A minibinder against a Bordetella DUF305 protein

The surface that the binder covers on this Bordetella DUF305 domain-containing protein is largely helical, with nonpolar side chains lying beside lysines and an arginine. The binder is a 68-residue minibinder that meets it with two helices and their connecting loop.

Target sequence: MPTQAQQTAAPAGGAVSAQHDKAMGELAGADKDFLENAAQSGHFEIEGSKLALEKSGNADVKTFAQKMIDEHGKVGAALAALAKQKGYDAPSGPSLMQQAKLKTLDMSDDGFDKRYAEMVGVTAHEDAVTLFRKASEEAKDPDVKAFAAKTLPALKEHLTASRALQSKVGGGK

Starting binder: LVSEEEYKRYLERAIQRQLREFRREMGPDLSPEELRAFEAALRELFAEELEAYRALLRAARRRGGRRQ

The predicted pose of the binder on its target:
Amino acid sequence: MPTQAQQTAAPAGGAVSAQHDKAMGELAGADKDFLENAAQSGHFEIEGSKLALEKSGNADVKTFAQKMIDEHGKVGAALAALAKQKGYDAPSGPSLMQQAKLKTLDMSDDGFDKRYAEMVGVTAHEDAVTLFRKASEEAKDPDVKAFAAKTLPALKEHLTASRALQSKVGGGK
Amino acid sequence: LVSEEEYKRYLERAIQRQLREFRREMGPDLSPEELRAFEAALRELFAEELEAYRALLRAARRRGGRRQ
């Protein structure tokens, strides 16, 4: 059932859809910021995890990294499609700061696994959970709000897994 | 368009902010080598940004300079 939901002339939901489409041409600034930051964070997770598959000899790191590539790939595709439906082309890569972090991580040798679990695992997912929780509660666009709410449980699961990984490779509790 | 000098100052302030945030995030285990690597990577990326801005300023001067 398309949300041709309502009150414009014609087609199912046409009037409402036309009004809705017009309103969506001016996506709220905070909702756009969420989509931008969420896209960049997902690209950071994928690129950092590709480095882990390349550089790590640790099976737990590689298993976690593959899961991050697969799951953030799916979330990223859904986010890009949502953003496009709202008239916004989401970023296709990490932010400049995130790119600098990736370069730093790529230069690591003996400490790679510890820094990966810390930067790409725990810190990035703590930030993502905060970002998605806020949007799930406060986003103005109902589709953006629903996307954030739907995705948040997986990000919390990723955070738990990243903390377990960090404990294994960092030796800290 | 702001001047090139003003844009450089903006970029330098942004770099310094990012360095502070990186130190805070990494905590006391951050090595001098890691910090230098992050700064070098960040400055390389921002240098590309500055070159793009210089090209923009050159294009703007060409349009303004030929009219009488």

All structures and changes in binding described here come from computational prediction, with no laboratory measurement. Each variant is compared with the parent, the best design up to that point.

Q: How does E44Q, in the binder's second helix, compare with the starting design?

A: It ranks about the same and is not kept. Glu44 forms a salt bridge with the target's Lys103, whereas neutral Gln44 has no lasting contact, and the binder shifts position. That charge pair therefore seems dispensable.

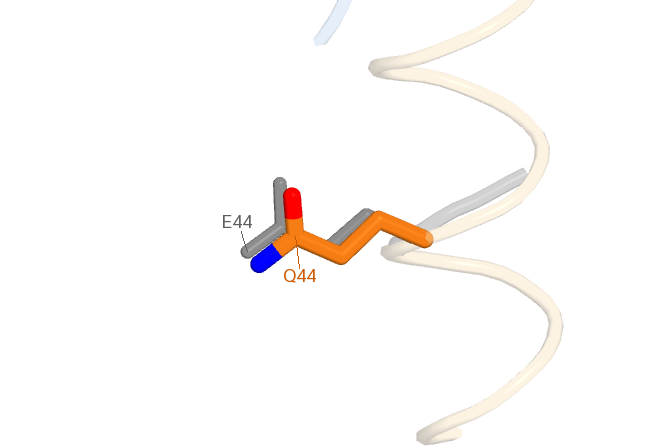
E44Q, with no target residue near enough to draw; close-ups show the old side chain in gray, the new one in orange and target residues in blue. The close-ups each come from a single predicted structure, whose polar contacts are dashed; the text counts only contacts that most of the models share.

Q: What does L11Q do in the first helix?

A: The variant ranks better and becomes the parent. Neither leucine nor the more polar glutamine holds a steady contact with the target. The binder settles differently, but the contacts do not explain the gain.

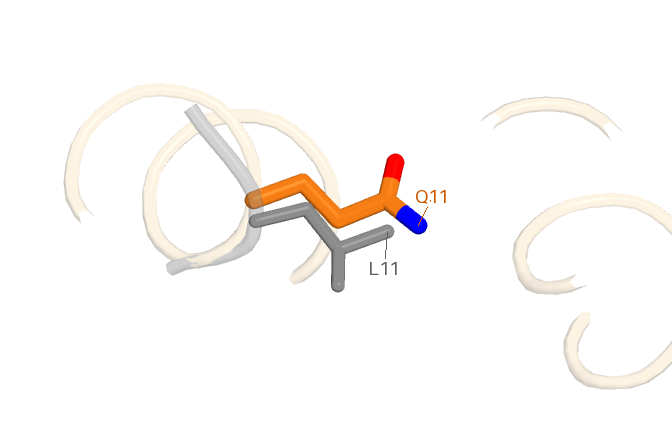
L11Q, with no target residue close enough to appear.

Q: How does L45V fare in the second helix?

A: It is computed to be strongly unfavorable and is dropped. Leu45 lies against the target's Leu96, Gln99 and Ala100, while the shorter valine reaches only Leu96. The binder's Phe38 also loses a backbone hydrogen bond to the target's Thr104, although the Glu44 salt bridge returns. Leucine's reach across this patch probably matters.

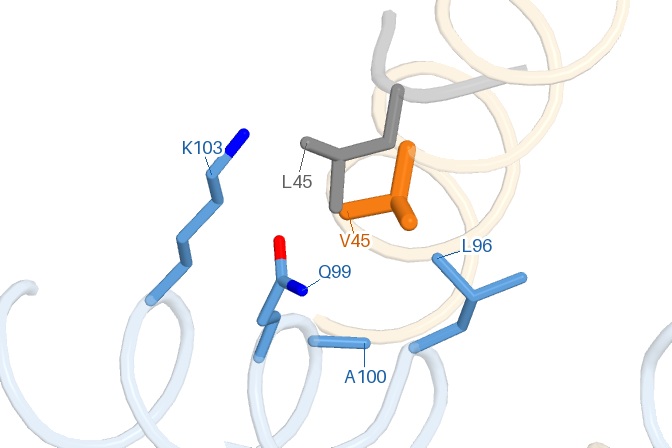
L45V beside the target's Leu96, Gln99, Ala100 and Lys103.

Q: What follows from E34Q, early in the second helix?

A: The variant ranks far worse, so the parent stays. Glu34 makes a salt bridge with the target's Arg115, and with glutamine there the complex cannot be modelled confidently. Since the side chains are similar in size, the negative charge is likely what counts.

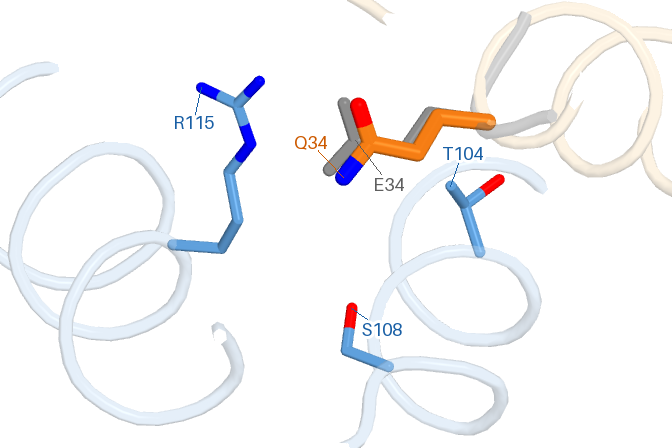
E34Q overlaid on the parent's pose, near the target's Thr104, Ser108 and Arg115.

Q: What is the effect of D29Y, in the loop?

A: This substitution is computed to be highly unfavorable and is discarded. Asp29 pairs with the target's Lys114 and makes a backbone hydrogen bond to Arg115. The tyrosine variant has no reliable placement on the target. A bulky, neutral ring may suit this positive edge poorly, or may alter the loop's shape.

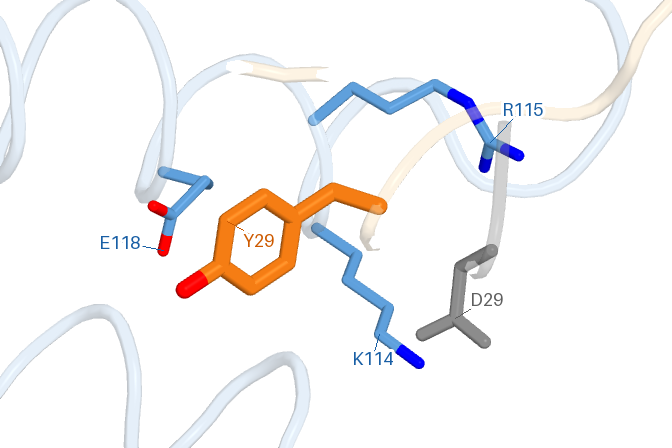
D29Y with the target's Lys114, Arg115 and Glu118.

Q: How does F22L, in the first helix, rank?

A: It ranks much worse and is left behind. Phe22 rests against the target's Lys101, whose long hydrocarbon stem can offer a ring a nonpolar surface. Leu22 keeps no consistent contact, and the binder moves. Leucine is hydrophobic too, so the ring's size or shape seems to matter.

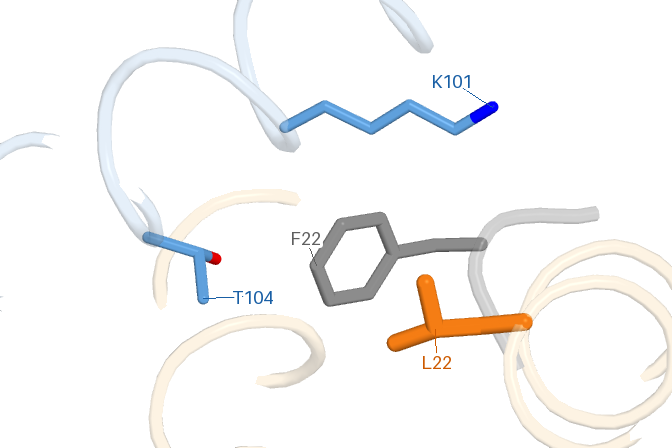
F22L next to the target's Lys101 and Thr104.

Q: What happens with A41R, in the second helix?

A: The result is strongly unfavorable in the computation, and the parent stands. Arginine keeps alanine's contacts with the target's Ala100 and Lys103 and adds a hydrogen bond to Gln99, while the binder's Leu42 gains contact with the target's Leu96. However, the binder's Tyr10, Phe38 and Leu45 lose their interactions with the target's Ala10, Thr104 and Ala100, respectively. A long, positive side chain beside a lysine may disturb the fit more than its hydrogen bond helps.

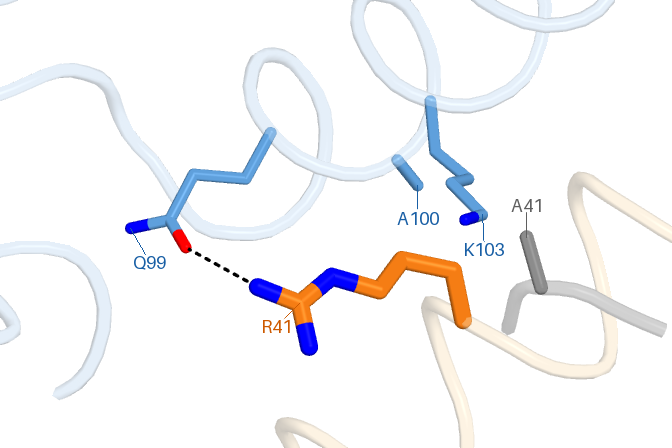
A41R with the target's Gln99, Ala100 and Lys103.

Q: What does L35H do in the second helix?

A: It ranks better and joins L11Q in the new parent. Neither the old nor the new residue touches the target steadily, so contacts offer no explanation. A more polar side chain may simply suit this position away from the interface.

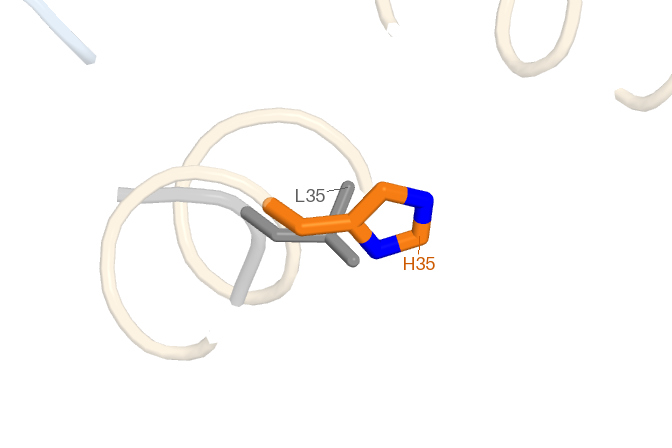
L35H, with no target residue within drawing distance.

Q: How does F38Y, which adds a hydroxyl to a second-helix ring, fare?

A: The variant ranks far worse and is set aside. Phe38 nestles against the target's Met97, Ala100 and Lys101, with a backbone hydrogen bond to Thr104. Tyrosine keeps all but the Met97 contact, which the binder's Glu21 also loses as the pose changes. The site probably accommodates the added polar group poorly.

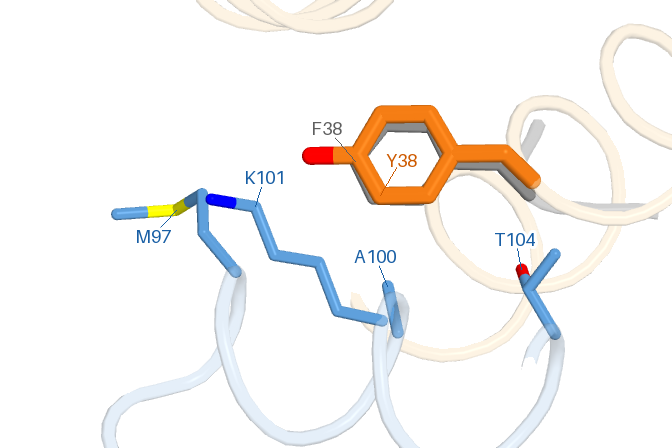
F38Y among the target's Met97, Ala100, Lys101 and Thr104.

Q: What does L45V do now that the parent carries L35H?

A: It is again computed to be strongly unfavorable, and leucine stays. The binder shifts, and Val45 touches the target's Leu96 and Lys103 but gives up Gln99 and Ala100. Losing those same partners in both backgrounds supports the idea that valine is too short.

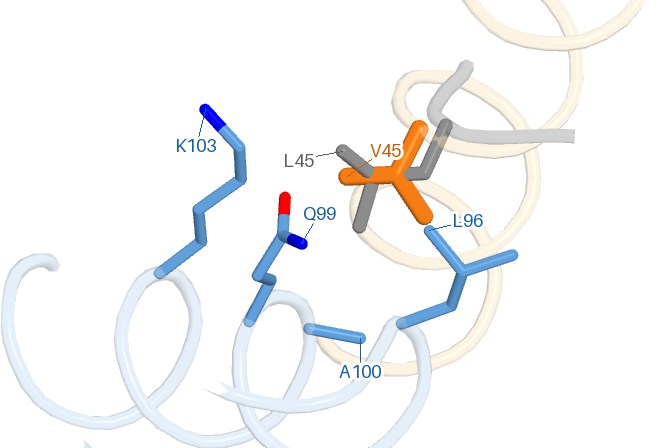
L45V with the target's Leu96, Gln99, Ala100 and Lys103.

Q: How does Y7I+E25Y, a pair in the first helix, compare?

A: The pair ranks far worse and is not adopted. In the parent, Tyr7 has no regular target contact, while Glu25 forms a salt bridge with the target's Lys101. The variant yields no trustworthy model of the complex. Losing the charge pair is a plausible cause, but neither substitution is tested alone.

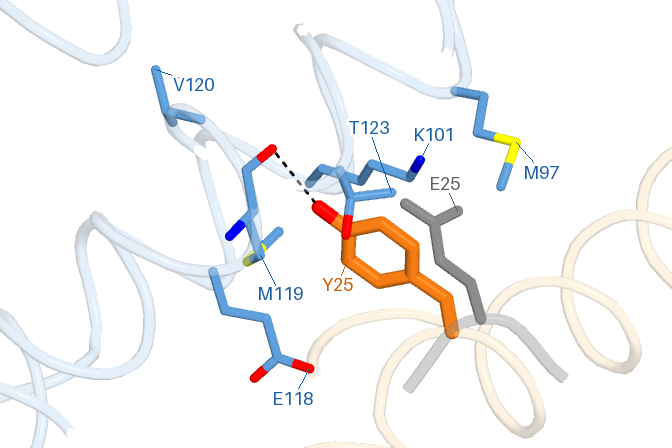
E25Y with nearby target residues, including Met97, Lys101, Met119 and Thr123.

Q: What comes of F46Y+E49D, in the second helix?

A: The pair is computed to be favorable and is carried forward. Tyr46 lies against the target's Leu96, as phenylalanine does, and Asp49 sits against that leucine, which Glu49 only grazes. The binder also repositions. A closer fit around Leu96 may help, though the gain cannot be assigned to either substitution.

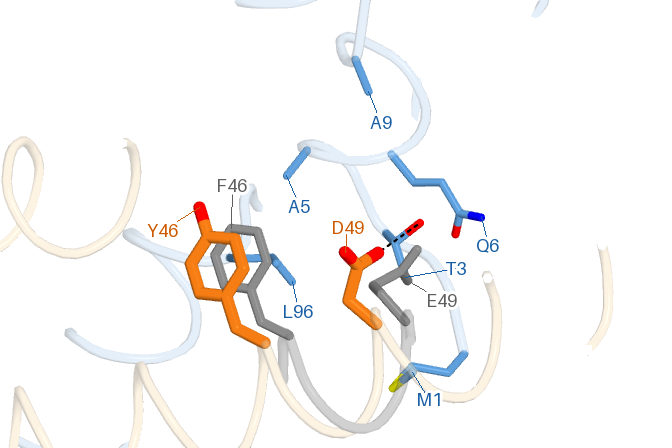
F46Y+E49D near the target's Leu96 and N-terminal residues including Thr3, Ala5 and Gln6.

Q: What is the outcome of L42A, in the same helix?

A: It ranks much worse, leaving the parent unchanged. Leu42 presses against the target's Ala100, which alanine scarcely reaches. The binder shifts, and its Glu21 loses contact with the target's Met97. The smaller side chain probably leaves a gap in the nonpolar packing.

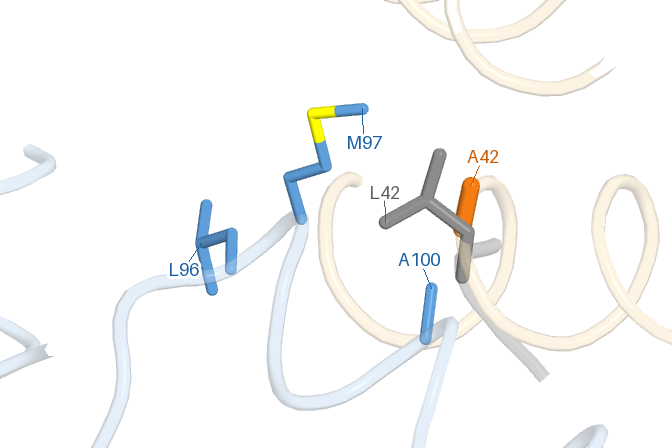
L42A facing the target's Leu96, Met97 and Ala100.

Q: How does E34Y+L45Q, also in the second helix, fare?

A: This combination is computed to be highly unfavorable and is dropped. In the parent, Glu34 pairs with the target's Arg115, and Leu45 spans its Leu96, Gln99, Ala100 and Lys103. The variant cannot be placed with confidence. Both positions are sensitive to other single substitutions, so the lost charge, the lost hydrophobic side chain or both could be responsible.

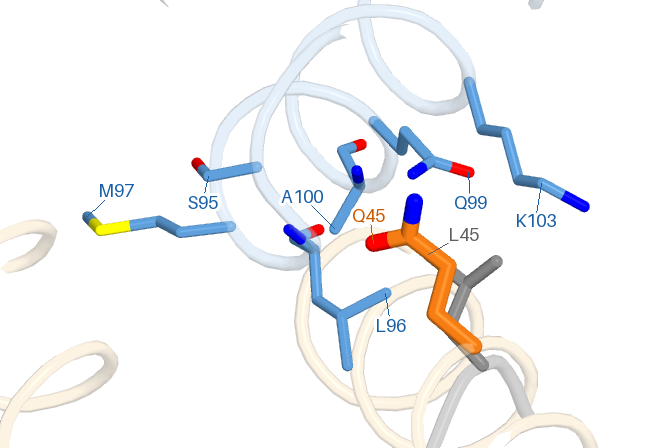
L45Q overlaid on the parent's pose, near target residues including Leu96, Gln99, Ala100 and Lys103.

Q: What does D49Q do in the second helix?

A: Its rank is essentially unchanged, and Asp49 is retained. Aspartate sits against the target's Leu96, while glutamine only brushes it. Neither that closer contact nor the negative charge appears essential here.

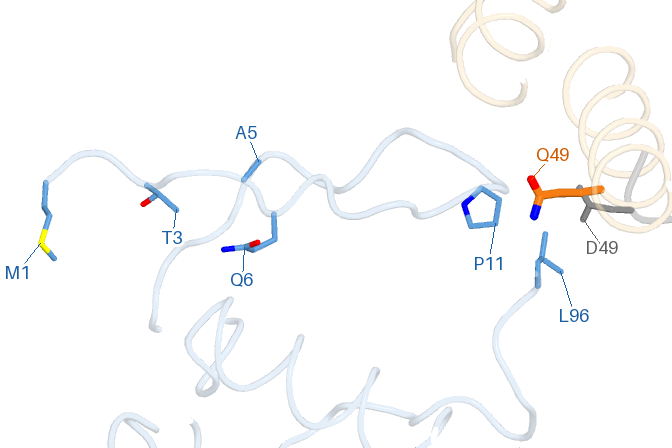
D49Q near the target's Leu96 and N-terminal residues including Thr3, Ala5 and Gln6.

The best design overall carries L11Q+L35H+F46Y+E49D. It ranks far better than the starting design, and its interface is predicted with confidence.

Final binder: LVSEEEYKRYQERAIQRQLREFRREMGPDLSPEEHRAFEAALRELYAEDLEAYRALLRAARRRGGRRQ

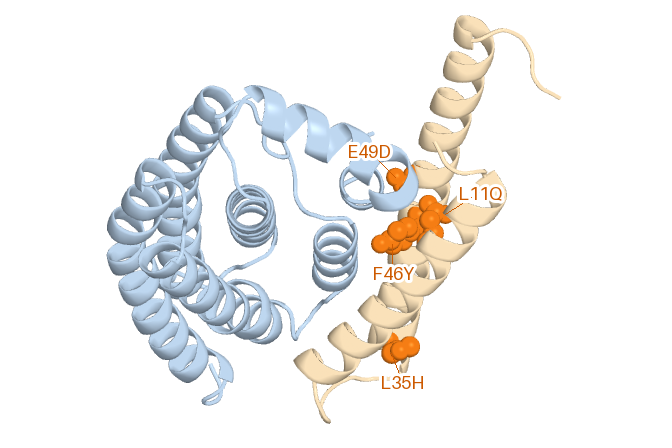
The final complex, with the target in pale blue, the binder in pale orange and the side chains that differ from the start as orange spheres.

For this target, the predictions favor a closely fitted nonpolar center, covering the target surface from Leu96 to Thr104. In the binder, that means phenylalanine at 22 and 38, leucine at 42 and 45, and a small alanine at 41. Around this center, they favor acidic binder residues facing the target's positive side chains: Glu34 at Arg115, Asp29 in the loop near Lys114 and Arg115, and, less certainly, Glu25 at Lys101. In the final model, Asp29 keeps its backbone hydrogen bond but not its salt bridge, so its charge may not be the whole story.

The predictions also favor the more polar Gln11 and His35 away from the interface, and Tyr46 with Asp49 as a pair beside the target's Leu96. Binder positions 44 and 49 tolerate glutamine. The changes to avoid are shrinking the side chain at 22, 42 or 45, adding a hydroxyl at 38, placing arginine at 41, neutralizing Glu34 and putting tyrosine at 29.